Q: What chemical problem does this site pose for an antibody?

A: The target is a PEP-utilising enzyme mobile domain-containing protein from a Roizmanbacteria bacterium. Its site combines glycine-containing loops with helices, so a binder must accommodate polar backbone groups, hydrophobic side chains and charges close together.

Q: The target sequence is: MAIILKGTPASLGVATGKVKILHNPSEIHKVNKGDILVTEMTDPLYMHAIRKAGGIITNIGGVLCHAAIVAREFKIPCIVGTINATTVLKDEQLVSMDATKGEIQDG

The starting antibody Fv is: VH: QVQLKESGPGLVAPSQSLSITCTVSGLSSTVSAFNWVRQPPGKGLEWLGMILNTGDQLYNSTLKSRLSISKDNSKSQIFLKMNSLQTIDDARYYCVRVSVDDISNGYWGQGTLVTVSA VL: QAVVTQESALTTSPGETVTLTCRSSTGAVAIGMSANWVQEKPDHLFTGLIGATSSRFPGVPARFSGSLIGDKAALTITGAQTEDEAIYFCALDGPNGVVFGGGTKLTVL

Structure prediction before any mutation:
Amino acid sequence: MAIILKGTPASLGVATGKVKILHNPSEIHKVNKGDILVTEMTDPLYMHAIRKAGGIITNIGGVLCHAAIVAREFKIPCIVGTINATTVLKDEQLVSMDATKGEIQDG
Amino acid sequence: QVQLKESGPGLVAPSQSLSITCTVSGLSSTVSAFNWVRQPPGKGLEWLGMILNTGDQLYNSTLKSRLSISKDNSKSQIFLKMNSLQTIDDARYYCVRVSVDDISNGYWGQGTLVTVSA
Amino acid sequence: QAVVTQESALTTSPGETVTLTCRSSTGAVAIGMSANWVQEKPDHLFTGLIGATSSRFPGVPARFSGSLIGDKAALTITGAQTEDEAIYFCALDGPNGVVFGGGTKLTVL
């Protein structure tokens, strides 16, 4: 019900899934198809996780960041610039993200 | 090696439209964003907008009503059109490529000078 | 309408470490913006240095590093060289696109 995080819409759409928090590229295999990828930022080493993700959330980024550009290319809902998504969200937490509004909710 | 070259009219009369072409050469990744940036004489840089491989466009909100960015993939060209030019639009205009395939992006053209004068 | 602020000028010497900073009027770097750093040399030669706050462009010397320091983005040159004399622009990438700072003129004496 309540919005728990806000950020910049980077690739429109909605997604619901389990949060997988990645602290570095060695963890990309944590992400299963449809999971919500949550990380500080992405770079090319994250591509295997990105291609599986049902949604992407980053702490840092704007409209030209790697996550934003790649998410639009692959049509994955994406919210960037949330500041602290990696500390506010928990692994395996079920969330709904509305990347059209830049909003994340529990459940 | 990616190279960007801007080509524009040089001199434009007030209230007229500006058209600038960025010609891209060299091999590059397929996932890129192309940006337009300008620098007025003696001043800093101003981002104008961008176009993605998908054709999606984003514009500087203060200039959006006067700008149009487009591309022609068959000619490897990116276009900037700006309407209703005034002397405040005097600047060197740059095409800037951002690529996500090789984290290292930020290739800048040499820019083309545009002067708005009667 | 964010304003991005940089030092107008800094002076350093060969071999010294110098840090240039970049702050948004909206607190932008601390609120999730991504910082980029661009070098301008004569005549209008722009070279990207740092993207995504800390990622070096290939071919950029390792003495250039990017970071966050408090609510500011920072470009640090460790062991400055005479060819580093240039104007350095910060660009903050955020929700409304990219905003450039006014540039820092770095003099290396």

How should I read the outcomes?

A: All structures and effects on binding here come from computation rather than measurement. Each step is compared with the best design so far. Numbering is sequential along each chain. Antibody residues carry VH or VL, and unprefixed residues belong to the target.

Q: What does VL Ile31Gln do? This CDR-L1 isoleucine rests against the target's Ile83.

A: Predicted binding is about the same, so the starting design stays. Glutamine also lies against Ile83, suggesting that its methylene groups can stand in for isoleucine. Elsewhere, VH Val100 gains a backbone hydrogen bond to His66, and VL Asp93 gains packing against Val63.

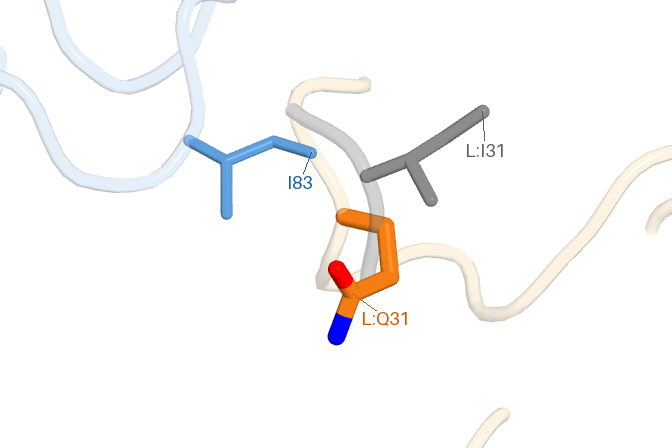
VL Ile31Gln beside Ile83, with the old side chain gray, the new one orange and the target blue. Each close-up shows one of several predicted models, with close polar atoms joined by dashes; a bond that most other predictions lack is treated as absent in the text.

Q: And VH Thr54Ser, in CDR-H2, where threonine contacts Glu73?

A: It is predicted to bind about equally well and is not kept. Serine hydrogen-bonds to Glu73 through both backbone and side chain, and VL Ala52 meets Met41. The new bonds may do little more than replace bonds to water.

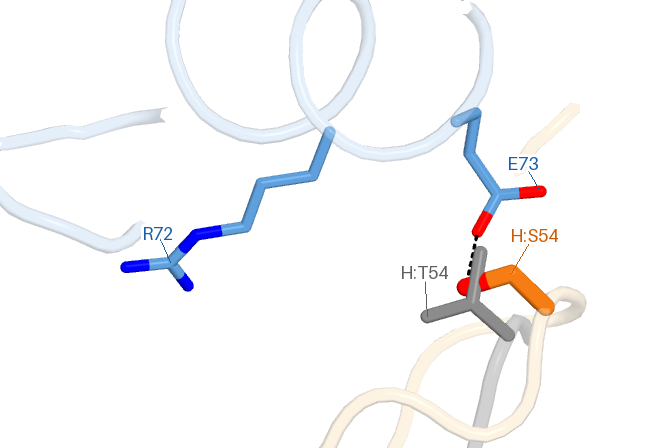
VH Thr54Ser with the target's Arg72 and Glu73.

Q: VL Gly32 makes a backbone-to-backbone hydrogen bond with Gly61. What happens with VL Gly32Asp?

A: The mutation is predicted to weaken binding. Aspartate reaches Gly81, but the bond to Gly61 disappears. Its negative charge may be poorly suited to the backbone carbonyls of these loops.

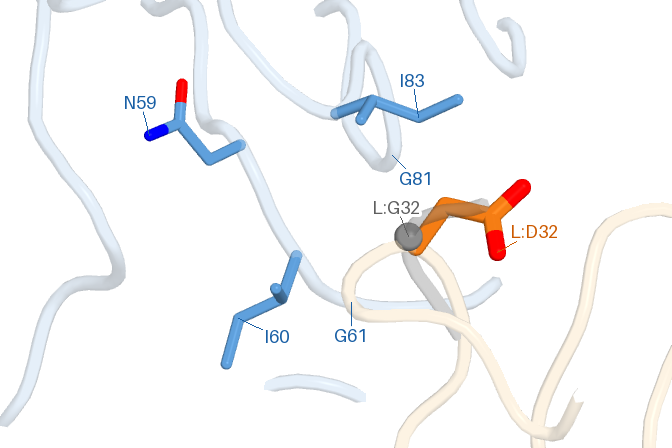
VL Gly32Asp among the target's Asn59, Ile60, Gly61, Gly81 and Ile83.

Q: In CDR-L3, VL Asp93 hydrogen-bonds to the backbone of Gly62, Val63, Leu64 and Cys65, and sits against Gly62 and Leu64. What about VL Asp93Ile?

A: That variant is predicted to bind far worse. Isoleucine only grazes Leu64 and Cys65, and the antibody shifts, gaining some contacts but losing others with Val63, His66 and Ile83. The carboxylate probably anchors the loop by accepting bonds from successive backbone NH groups, which a hydrocarbon cannot do.

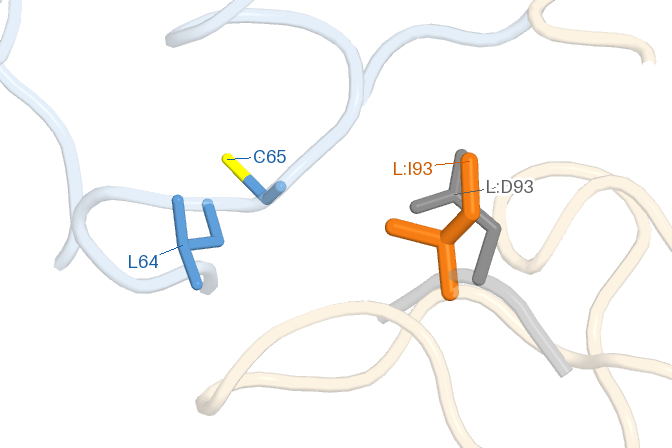
VL Asp93Ile near Leu64 and Cys65, with the old binder laid onto the new pose.

Q: What about VL Asp93Tyr, replacing the same loop-bound aspartate?

A: Tyrosine is also predicted to weaken binding greatly. It lies against Leu64 and Ile69 without the backbone bonds, and in the shifted complex VH Val100 leaves His66 and Ile69. A hydroxyl on a bulky ring apparently cannot replace a compact carboxylate.

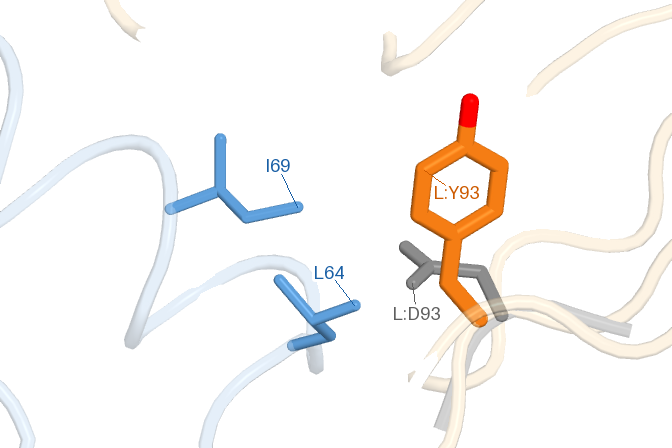
VL Asp93Tyr near Leu64 and Ile69, with the old binder superposed on the new pose.

Q: Back at the contact with Ile83, how does VL Ile31Tyr fare?

A: Predicted binding hardly changes, so isoleucine stays. Tyrosine touches Ile83 just as isoleucine and glutamine do, which suggests that this contact tolerates varied shapes and polarities.

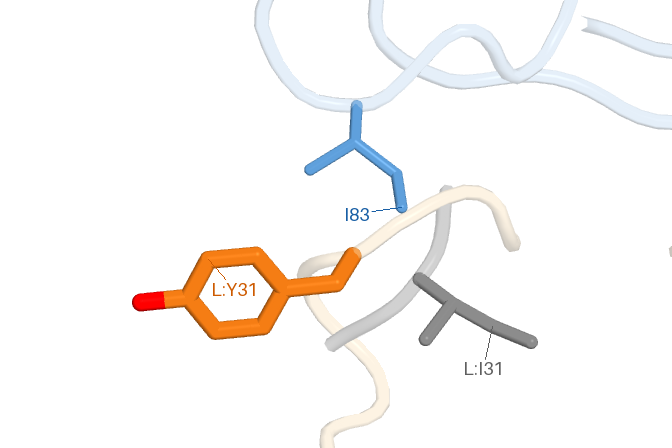
VL Ile31Tyr next to the target's Ile83.

Q: VL Gly94 shares a backbone hydrogen bond with Val63. What does VL Gly94Leu do?

A: It is predicted to bind much worse. The bond is lost, and leucine only brushes Val63. Glycine probably allows a close approach or backbone conformation that a large side chain prevents.

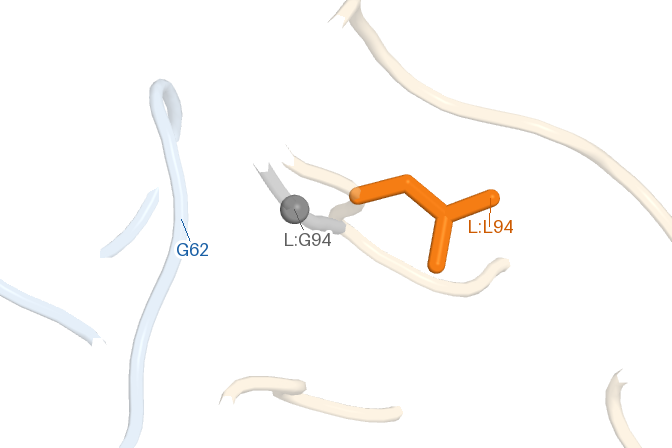
VL Gly94Leu beside the target's Gly62.

Q: And VH Thr54Val, at the threonine lying against Glu73?

A: The prediction is essentially unchanged, and threonine remains. Valine has a similar shape and keeps the Glu73 contact, so the hydroxyl seems dispensable.

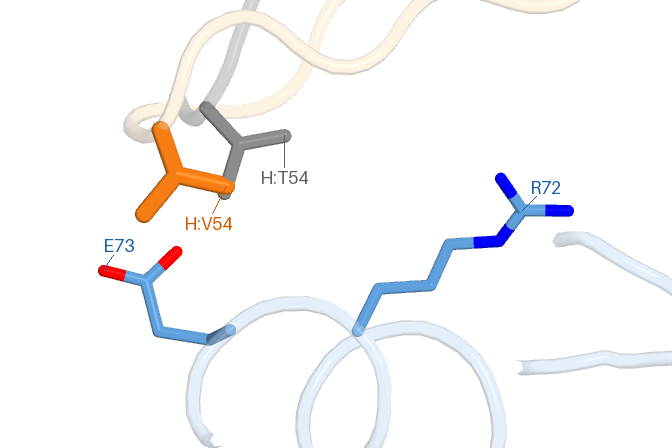
VH Thr54Val alongside the target's Arg72 and Glu73.

Q: In CDR-H3, VH Ile103 skims Asp43 and Pro44. What comes of VH Ile103Val?

A: It is predicted to bind about as well and is not adopted. Valine skims the same pair, while VL Asp93 gains packing against Val63. One carbon probably matters little at such a marginal contact.

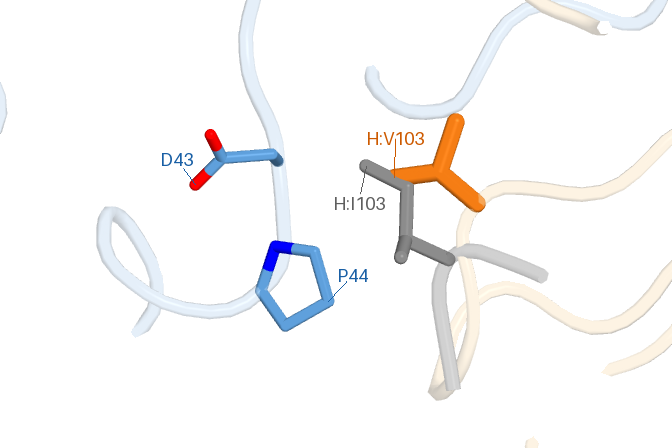
VH Ile103Val near the target's Asp43 and Pro44.

Q: VL Ser34 has only faint contact with Ile60, Gly61 and Gly62. What about VL Ser34Ile?

A: This mutation is predicted to strengthen binding and gives the new best design so far. Isoleucine settles against Ile60 and Gly61, plausibly filling space that serine leaves open and burying hydrophobic surface. VL Asp93 loses its hydrogen bond to Gly62 but gains packing against Val63.

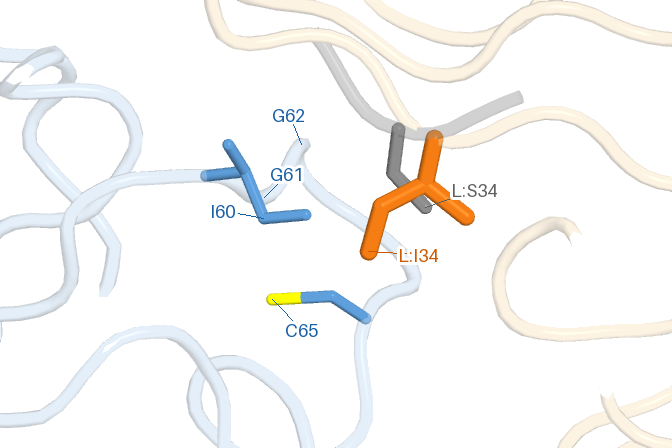
VL Ser34Ile with the target's Ile60, Gly61, Gly62 and Cys65.

Q: With VL Ile34 in place, what does VH Asp102Glu do? That aspartate has no consistent contact with the target.

A: Predicted binding stays level, so the mutation is left behind. Glutamate finds no lasting partner either, which probably explains the result, although VH Ile103 loses a contact with His66.

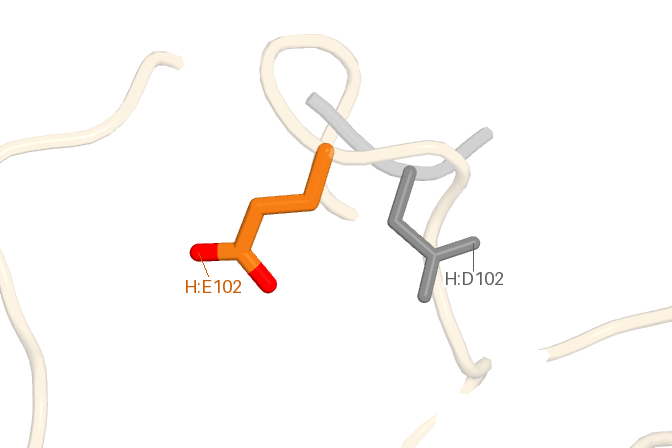
VH Asp102Glu, with no target residue close enough to be drawn.

Q: How about VL Gly32Asn, at the glycine whose backbone bonds to Gly61?

A: It is predicted to bind better and joins VL Ile34 in the best design so far. Asparagine keeps the Gly61 bond, adds one to the backbone of Gly81, and nestles against Gly81 and Ile83. Meanwhile, packing is lost between VL Asp93 and Val63, and between VL Pro95 and Thr8. Unlike the similarly sized aspartate, asparagine can donate a side-chain hydrogen bond to a carbonyl. That may explain their opposite outcomes, though the two steps also differ at VL position 34.

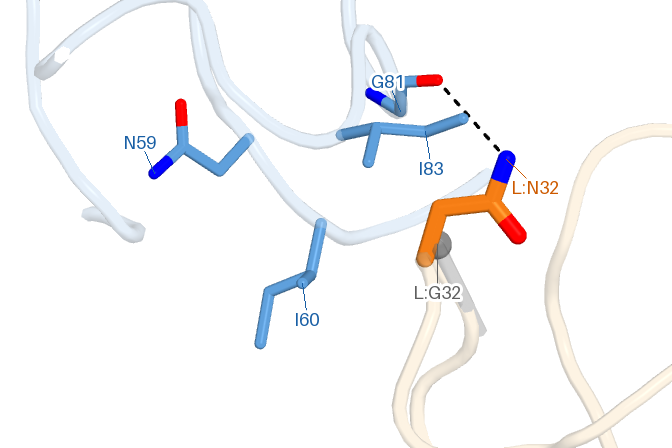
VL Gly32Asn among the target's Asn59, Ile60, Gly81 and Ile83.

Q: In this design, VL Gly94 only grazes Gly61 and Gly62. What happens with VL Gly94Ile?

A: It is predicted to weaken binding sharply. Isoleucine makes scant contact with Gly62 and Val63, and VL Asn32 loses its Gly81 hydrogen bond and its Ile83 contact. As with leucine, bulk here seems to disturb how the light chain sits, even though glycine itself touches little.

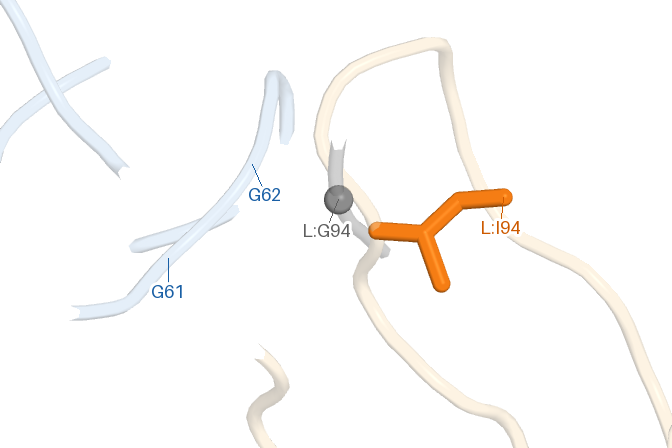
VL Gly94Ile beside the target's Gly61 and Gly62.

Q: VL Ile34 lies against Ile60 and Gly61. What does VL Ile34Asn do?

A: The variant is predicted to bind worse, so isoleucine stays. Asparagine has only glancing contact with Met41, Ile60, Gly61 and Cys65. VL Gly94 regains its bond to Val63 and VL Pro95 its contact with Thr8, but these apparently cannot make up for the lost hydrophobic packing.

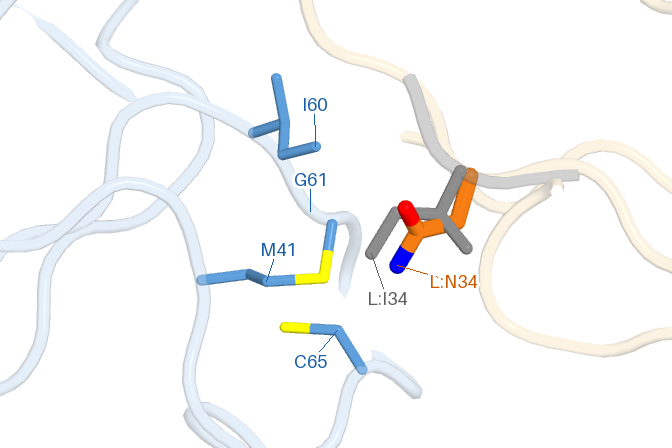
VL Ile34Asn with the target's Met41, Ile60, Gly61 and Cys65.

Q: VL Asp93 now bonds to the backbone of Val63, Leu64 and Cys65, and still touches Gly62. What about VL Asp93Gly?

A: It is predicted to bind far worse. No reliable binding arrangement emerges, so its contacts cannot be described. Since glycine adds no bulk, the missing carboxylate is the likeliest problem shared by all three replacements.

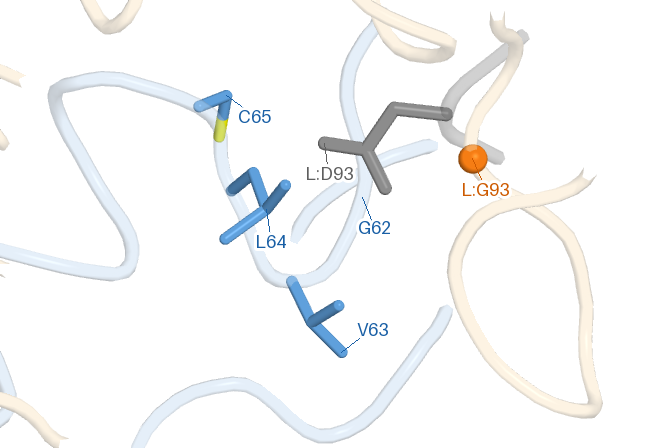
VL Asp93Gly laid onto the earlier design's pose, with the target's Gly62, Val63, Leu64 and Cys65.

Q: Which design comes out best overall?

A: The one carrying VL Ser34Ile and VL Gly32Asn. It is predicted to bind better than the start, and its interface is modelled with confidence.

Its sequence is: VH: QVQLKESGPGLVAPSQSLSITCTVSGLSSTVSAFNWVRQPPGKGLEWLGMILNTGDQLYNSTLKSRLSISKDNSKSQIFLKMNSLQTIDDARYYCVRVSVDDISNGYWGQGTLVTVSA VL: QAVVTQESALTTSPGETVTLTCRSSTGAVAINMIANWVQEKPDHLFTGLIGATSSRFPGVPARFSGSLIGDKAALTITGAQTEDEAIYFCALDGPNGVVFGGGTKLTVL

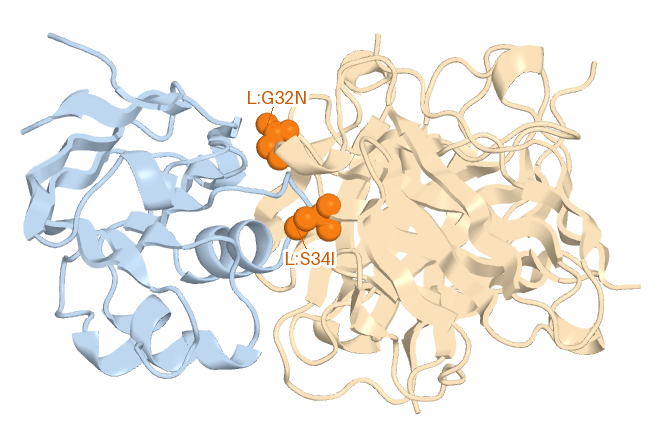
The whole final complex, with the target pale blue, the binder pale orange and the side chains of VL Asn32 and VL Ile34 as orange spheres.

Q: What does this target want from a binder?

A: The predictions favor a light chain fitted closely to the target loop from Ile60 to Cys65. VL Asp93 supplies a compact carboxylate for that loop's backbone, and VL Gly94 appears to leave the room it needs. They also favor hydrophobic isoleucine at VL 34, against Ile60 and Gly61, and a neutral hydrogen-bond donor, asparagine, at VL 32, facing Gly81.

Hydrophobic contacts surround this core, though no step tests the following ones directly. VH Met50 and VL Val98 meet Leu64, VH Leu58 meets Val63, and VH Val100 covers His66, Ile69 and Val70. VL 31 and VH 54, 102 and 103 tolerate the substitutions tried without a predicted gain.

The predictions argue against replacing VL Asp93, adding bulk at VL 94, putting a negative charge at VL 32, or using a small polar residue at VL 34.